Reading a nanobody interface on a Calditrichota acetyltransferase

The surface we are looking at runs from an N-terminal strand across a neighbouring helix to several polar loops. It belongs to our target, the [ribosomal protein bS18]-alanine N-acetyltransferase from Calditrichota, and the binder covering it is a nanobody of 124 residues. Nothing here is measured: all structures and effects on binding are computed.

Here is the target: MSDRLTTRYMTVEDLDAVMEIERRVFIDPWSRKSYEFEIIENRYSLPLVLEYAGKIVGYAVVWQVYEEFHIASLAIAPEQQGRGWGKYLLETLLKLADNADYALLEVRPSNTRAIRMYEQFGFTRLGVRKRYYQNGEDALVMRKMLRKL

And here is the starting nanobody: QWQLVESGGGLVQAGGSLRLSCTASGRWLFNRAMGWYRQTAGNEREWVAYIIGGRHNNYADSVKGRFTISRDNAKNTVYLQMNSLKPEDTAVYYCAAENLTLDDGVINLTPESWGQGTPVTVSS

The two are predicted to dock like this:
Amino acid sequence: MSDRLTTRYMTVEDLDAVMEIERRVFIDPWSRKSYEFEIIENRYSLPLVLEYAGKIVGYAVVWQVYEEFHIASLAIAPEQQGRGWGKYLLETLLKLADNADYALLEVRPSNTRAIRMYEQFGFTRLGVRKRYYQNGEDALVMRKMLRKL
Amino acid sequence: QWQLVESGGGLVQAGGSLRLSCTASGRWLFNRAMGWYRQTAGNEREWVAYIIGGRHNNYADSVKGRFTISRDNAKNTVYLQMNSLKPEDTAVYYCAAENLTLDDGVINLTPESWGQGTPVTVSS
């Protein structure tokens, strides 16, 4: 069993573990069917899991549509937070984005830890989507320019 | 059970072009990692090119500038456009579905499934 962090494709067989994390991390979790769609149907999707010691400890869903690398979901299991693995996963995702013009994401303004992490990676605040989340919280839209001109 | 099927190989004169296709059946590949490899008799398969997502690609030095990998997710197909062909490009060409891992920040591709291969002969 490996003692290193490994990022790999998400499969349907991962979804029990993914959904267990999803329900604990997000107030408005995606459904299992939503994740199945990302794995099987969404032509723009790159769904990935993060493993440590053979156990799924995090995951991400990225949408890559020509110029845009959209980080649609990024999560670390609650018991694994605070170990730098969110930064590791984000760094890993950005290595796959080298031919995109920019990366984009939405984050709750209340999630100040995530916002600080994204700013450390060069994301800047682009705008706000009003009442984006089910609880009525706005989404902060953040962008990192990837392509130098 | 799903399969990869290559097509488009054949006999071509040096300086010519061929386009190889690799179509999956029974599974959607979408933006997943795919590679092209080639093999001559008595040698191990040689990596030629890979594509991850829609636009992340790379090439072996021996084909850089002459070959282009691309994909059409609607057709579940990956292509290898081979231009300015040389006799040393003669080989059986295989497409592969790649298992993608990133260990300690390094992109690692490991072929997990292969097509049956399509022969390419470049005559002088």
């Amino acid at each position: 069993m490996s003692d290193r962090l490994t990022t790999r494709y998400m499969t349907v067989e991962d979804l029990d573990a993914v959904m267990e994390i999803e329900r604990r991390v997000f107030i408005d979790p995606w459904s299992r069917k939503s994740y199945e769609f990302e794995i099987i149907e969404n032509r723009y999707s790159l769904p990935l899991v993060l493993e440590y010691a053979g156990k799924i400890v995090g995951y991400a869903v990225v949408w890559q549509v020509y110029e845009e690398f959209h980080i649609a979901s990024l999560a670390i299991a609650p018991e694994q937070q605070g170990r730098g693995w969110g930064k590791y996963l984000l760094e890993t995702l950005l290595k796959l984005a080298d031919n995109a013009d920019y990366a984009l994401l939405e984050v709750r303004p209340s999630n100040t830890r995530a916002i600080r992490m994204y700013e450390q990676f060069g994301f800047t605040r682009l705008g706000v989507r009003k009442r984006y989340y089910q609880n009525g919280e706005d989404a902060l839209v953040m962008r990192k320019m990837l392509r130098k001109l | 059970q799903w399969q990869l099927v290559e097509s488009g190989g054949g006999l071509v004169q040096a300086g010519g072009s061929l386009r190889l296709s690799c179509t999956a059946s029974g599974r959607w590949l979408f933006n997943r990692a795919m590679g092209w490899y080639r093999q001559t008799a008595g040698n191990e398969r040689e990596w030629v090119a890979y594509i991850i997502g829609g636009r992340h690609n790379n090439y072996a030095d021996s084909v850089k500038g002459r070959f282009t990998i691309s994909r059409d997710n609607a057709k579940n197909t990956v292509y290898l456009q081979m231009n300015s062909l040389k006799p040393e490009d003669t080989a059986v060409y295989y497409c592969a579905a790649e298992n993608l891992t990133l260990d300690d920040g390094v992109i690692n591709l490991t072929p997990e499934s292969w097509g049956q291969g399509t022969p390419v002969t470049v005559s002088s």

We number each chain sequentially, without an antibody numbering scheme. At the outset, the nanobody's first binding loop, CDR1, meets target Tyr9 and the stretch around Arg43. CDR2 lies against target Tyr66, Leu96 and Asp98, while CDR3 follows the target strand through Thr6 and Thr7. Each variant is built on, and compared with, the best design so far, which we call the incumbent.

1. When Arg55→Gly is introduced into CDR2, predicted binding is essentially unchanged. The arginine lies against target Tyr66 and hydrogen-bonds to its backbone. Glycine gives that up but keeps the main-chain bond to target Asn99. Meanwhile, binder Asp104 gains a salt bridge to target Arg4, which may offset the loss. The starting design remains the incumbent.

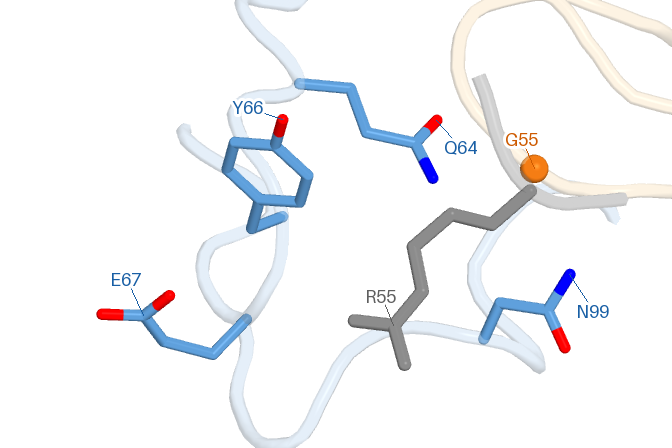
Arg55→Gly, with the old side chain in gray, the new residue in orange, and target Gln64, Tyr66, Glu67 and Asn99 in blue. Only one of the repeated predictions is pictured each time, with dashes for its possible hydrogen bonds; the discussion ignores those that don't recur across predictions.

2. We would expect the Phe30→Gly variant to bind far more tightly than the incumbent. In CDR1, the phenylalanine rests on target Ile40 through Arg43, whereas glycine only grazes Asn42, Arg43 and Ser45. But look at the neighbours: binder Trp28 now meets target Arg43, and binder Asn31 settles against target Tyr44 and hydrogen-bonds to the backbone of target Gln64. Removing the ring plausibly lets the loop seat better. We carry Gly30 forward.

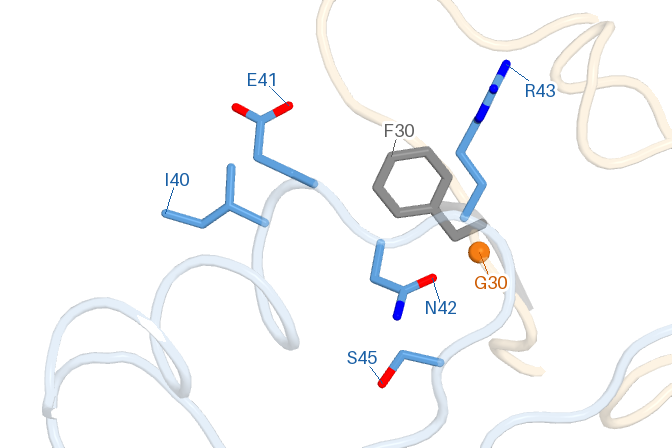
Phe30→Gly beside target Ile40, Glu41, Asn42, Arg43 and Ser45.

3. For the Gly30→Leu variant, binding is predicted to deteriorate. Leucine leans on target Arg43, and binder Asn31 trades its bond to the backbone of target Gln64 for one to that of Arg43. Binder Arg32 loses its bond to target Ile39, and binder Arg55 its salt bridge to target Asp101. As with phenylalanine, bulk here seems to buy local contact at the expense of the wider fit. Glycine stays.

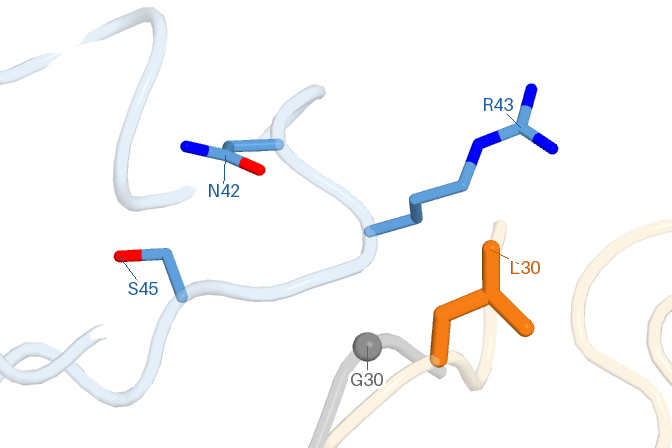
Gly30→Leu beside target Asn42, Arg43 and Ser45.

4. The predicted effect of Ala33→Ile is much weaker binding. This CDR1 alanine hydrogen-bonds through its backbone to target Tyr9. With isoleucine, the nanobody cannot be placed reliably on the target, so we have no new contacts to read. A larger, branched side chain may simply not fit. We keep alanine.

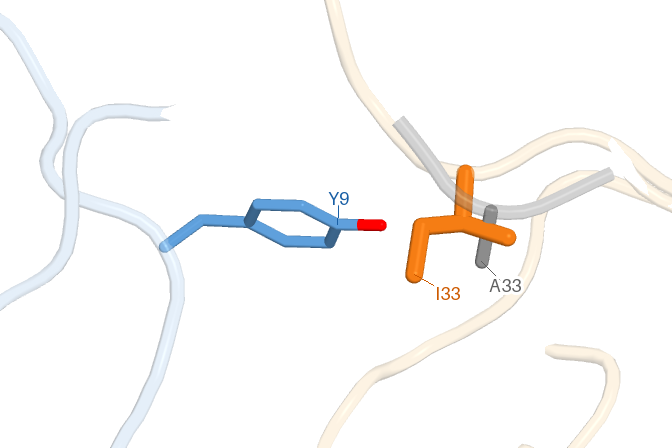
Ala33→Ile, shown with target Tyr9.

5. When Arg55→Lys is introduced, modelled binding is greatly weakened. In this incumbent, arginine bonds to the backbone of target Tyr66, lies along Tyr66, Glu67 and Asn99, and pairs with target Asp101. Lysine retains only the main-chain bond to target Asn99, so charge alone apparently cannot replace the reach and hydrogen bonding of a guanidinium group. Why, then, is glycine tolerated earlier? That comparison has Phe30 present and the arginine less engaged, so there may be less to lose. Arg55 stays.

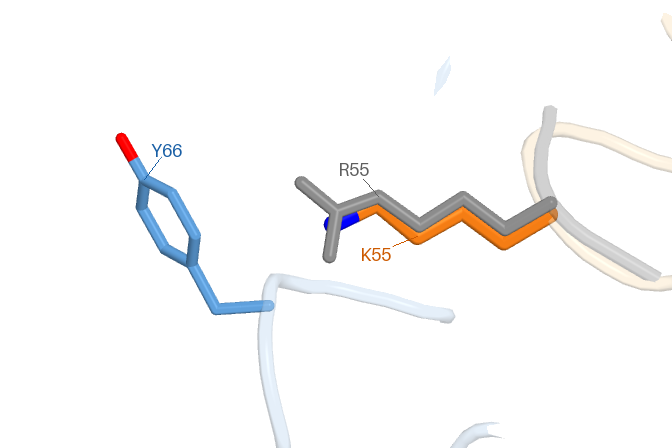
Arg55→Lys near target Tyr66, with the old binder superimposed on the new pose.

6. We would expect the Leu102→Ile variant to bind more tightly. Either residue joins the CDR3 backbone to that of target Thr7 by hydrogen bonding, and either rests on Thr92 and Leu96 of the target helix. Isoleucine drops the packing against Thr7, while binder Asp104 gains a salt bridge to target Arg4. Branching next to the backbone favors an extended chain, which may suit this pairing with a strand. Ile102 joins the incumbent.

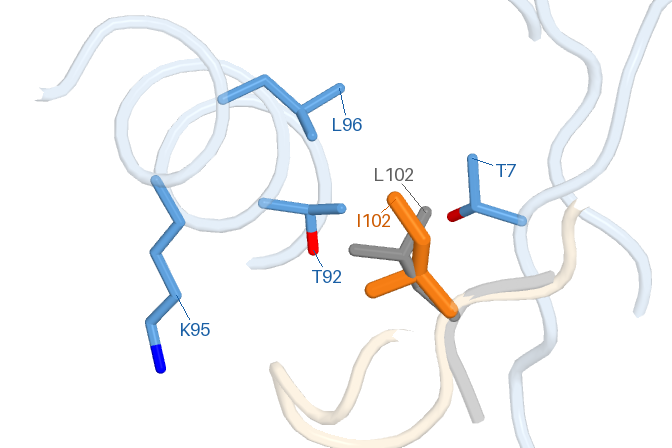
Leu102→Ile among target Thr7, Thr92, Lys95 and Leu96.

7. For the Asp103→Thr variant, predicted binding improves. Threonine preserves this CDR3 position's hydrogen bond to target Thr6 and adds packing against target Arg4, while binder Asp104 gains a further bond to target Tyr88. The advantage may come from offering a hydroxyl for bonding together with a methyl for packing. We carry Thr103 forward.

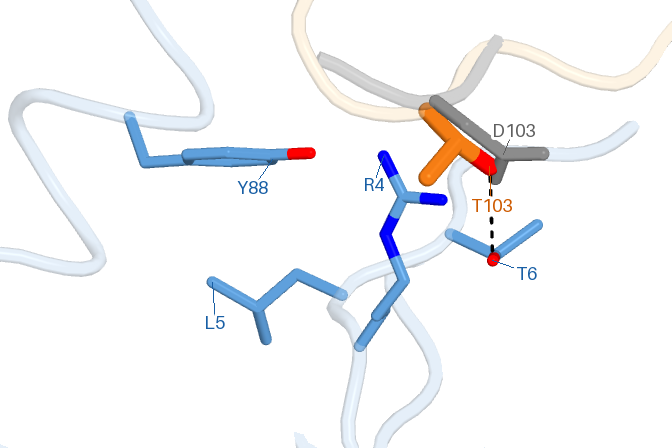
Asp103→Thr with target Arg4, Leu5, Thr6 and Tyr88.

8. The expected effect of Ile52→Met is that binding gets far weaker. Both side chains touch target Leu96, but nearby in CDR2, Arg55 and His56 lose their bonds to the target backbone at Tyr66 and Lys95, respectively. Perhaps the compact isoleucine braces the loop in a way that the longer, flexible methionine cannot. Isoleucine remains.

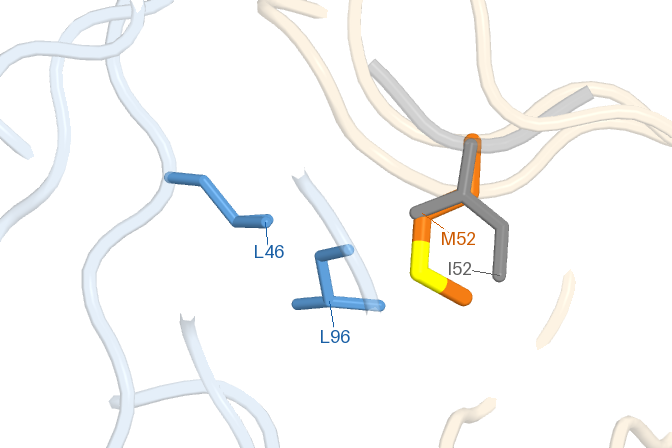
Ile52→Met beside target Leu46 and Leu96.

9. When Leu100→Ile is introduced into CDR3, computed binding hardly changes. Both isomers sit against target Tyr9, suggesting that this aromatic residue accepts either shape of hydrophobic partner. The incumbent keeps leucine.

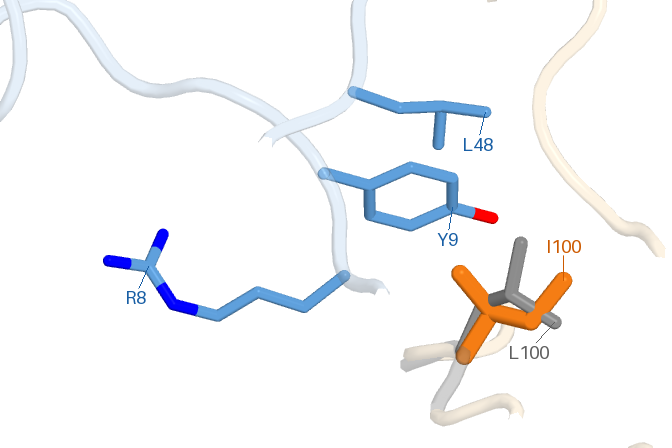
Leu100→Ile with target Arg8, Tyr9 and Leu48.

10. We would expect the His56→Glu variant to bind more weakly. In CDR2, histidine hydrogen-bonds to the backbone of target Lys95 and to target Asp98, against which it also rests. Glutamate loses these contacts and brings a negative charge close to that aspartate, where repulsion is likely. Binder Arg55 also loses its bond to target Tyr66. We retain histidine.

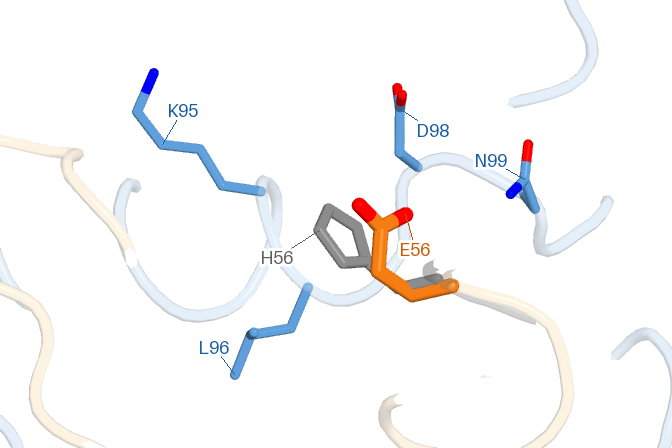
His56→Glu near target Lys95, Leu96, Asp98 and Asn99.

11. For the Asn99→Leu variant, in the binder's CDR3, binding is predicted to stay much the same. Both residues only brush target Tyr9, so exchanging a polar side chain for a greasy one presumably has little to act on. The incumbent stands.

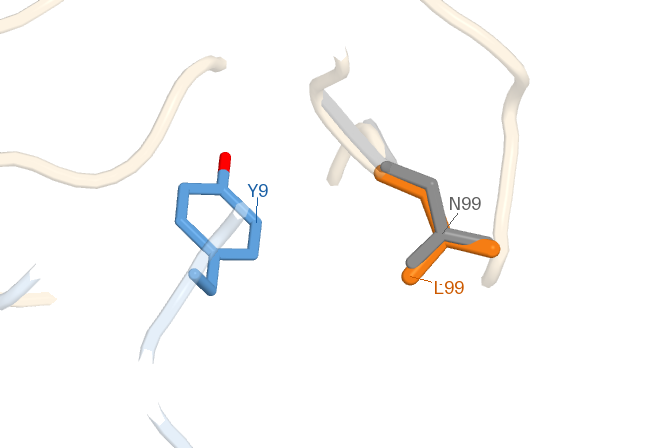
Binder Asn99→Leu beside target Tyr9.

12. The modelled effect of Asp104→Glu is that binding gets neither stronger nor weaker. Either acid in this CDR3 position forms a salt bridge with target Arg4 and bonds through its backbone to target Tyr88. Glutamate adds packing against Arg4 but gives up the side-chain bond to Tyr88, apparently an even trade. Aspartate stays.

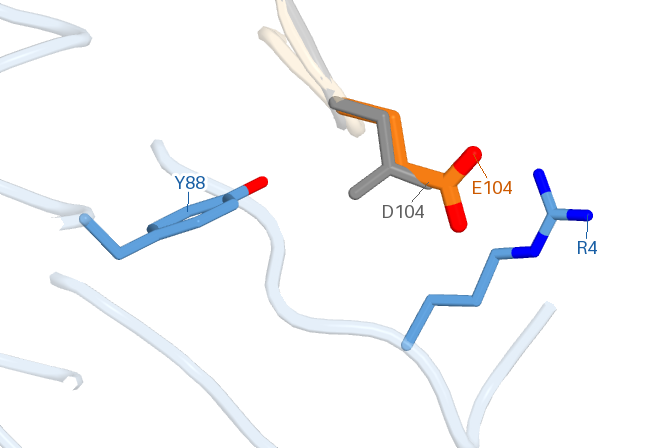
Asp104→Glu with target Arg4 and Tyr88.

13. When Arg32→Ser is introduced into CDR1, predicted binding is weakened. Serine still touches target Tyr9 but lacks the arginine's hydrogen bond to the backbone of target Ile39, and binder framework residue Asn73 stops packing against target Arg43. It seems to take a long side chain to span from Tyr9 to Ile39. We keep arginine.

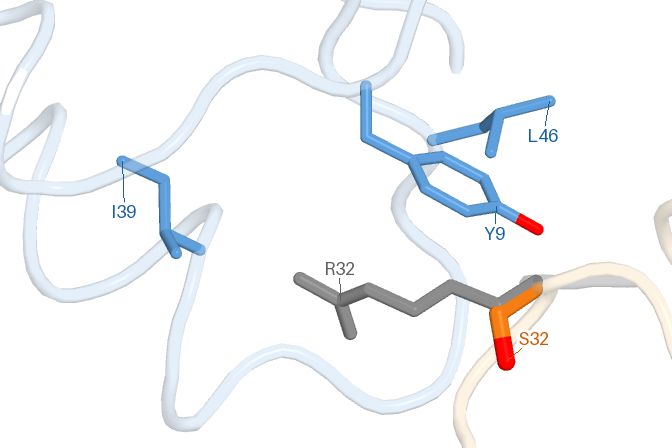
Arg32→Ser among target Tyr9, Ile39 and Leu46.

14. We would expect the His56→Tyr variant to bind about as tightly as the incumbent. Tyrosine gives up histidine's hydrogen bonds and instead lies across target Lys95, Leu96 and Asp98. Elsewhere, binder Asp104 loses its side-chain bond to target Tyr88. Broader contact from the ring may make up the difference. Histidine remains in place.

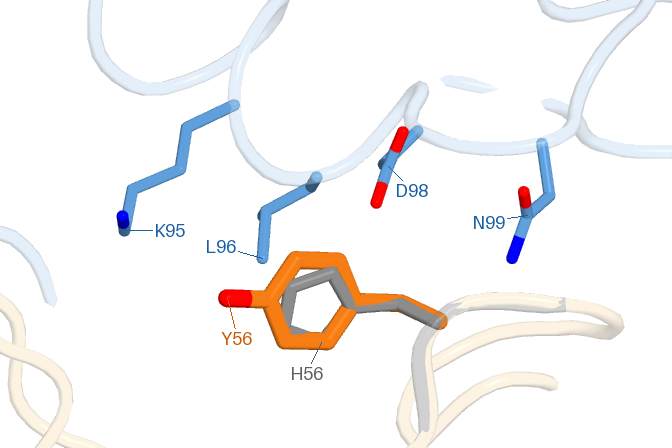
His56→Tyr near target Lys95, Leu96, Asp98 and Asn99.

15. For the His56→Thr variant, computed binding deteriorates. Threonine finds a hydrogen bond to the backbone of target Leu96 but loses target Lys95 and Asp98, and binder Arg55 again loses its bond to target Tyr66. Taken with glutamate and tyrosine, this suggests that an aromatic ring both covers the site and helps position the neighbouring arginine. We keep histidine.

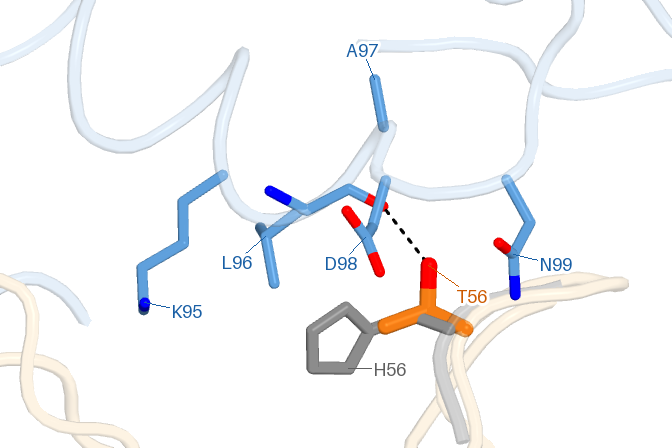
His56→Thr beside target Lys95 through Asn99.

The best design overall therefore carries the replacements Phe30→Gly/Leu102→Ile/Asp103→Thr. It is predicted to bind far better than the start, and its interface is modelled with confidence.

Here is its sequence: QWQLVESGGGLVQAGGSLRLSCTASGRWLGNRAMGWYRQTAGNEREWVAYIIGGRHNNYADSVKGRFTISRDNAKNTVYLQMNSLKPEDTAVYYCAAENLTITDGVINLTPESWGQGTPVTVSS

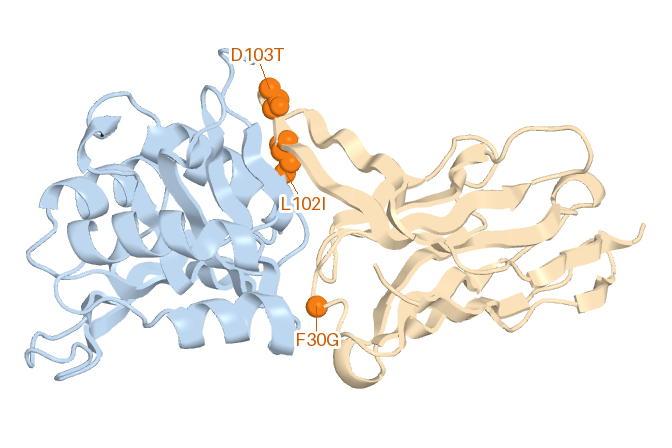
The whole final complex, with the target in pale blue, the binder in pale orange, and the side chains that differ from the start as orange spheres.

So what does this target want from a binder? In CDR1, the predictions favor glycine at 30, which appears to let Trp28 and Asn31 engage, a long arginine at 32 reaching the target backbone, and a small alanine at 33. In CDR2, they favor isoleucine at 52 against target Leu96, arginine at 55 linking target Tyr66 and Asp101 once Gly30 is present, and histidine or tyrosine at 56.

In CDR3, they favor branching close to the backbone along the target's strand, with isoleucine at 102 and threonine at 103. There is latitude nearby: binder position 99 accepts asparagine or leucine, 100 accepts leucine or isoleucine against target Tyr9, and 104 accepts either acid opposite target Arg4.

The predictions steer us away from bulk at binder positions 30 and 33, serine at 32, and glutamate or threonine at 56. They also warn against methionine at 52 and lysine at 55, replacements that look conservative yet are expected to cost a great deal of binding.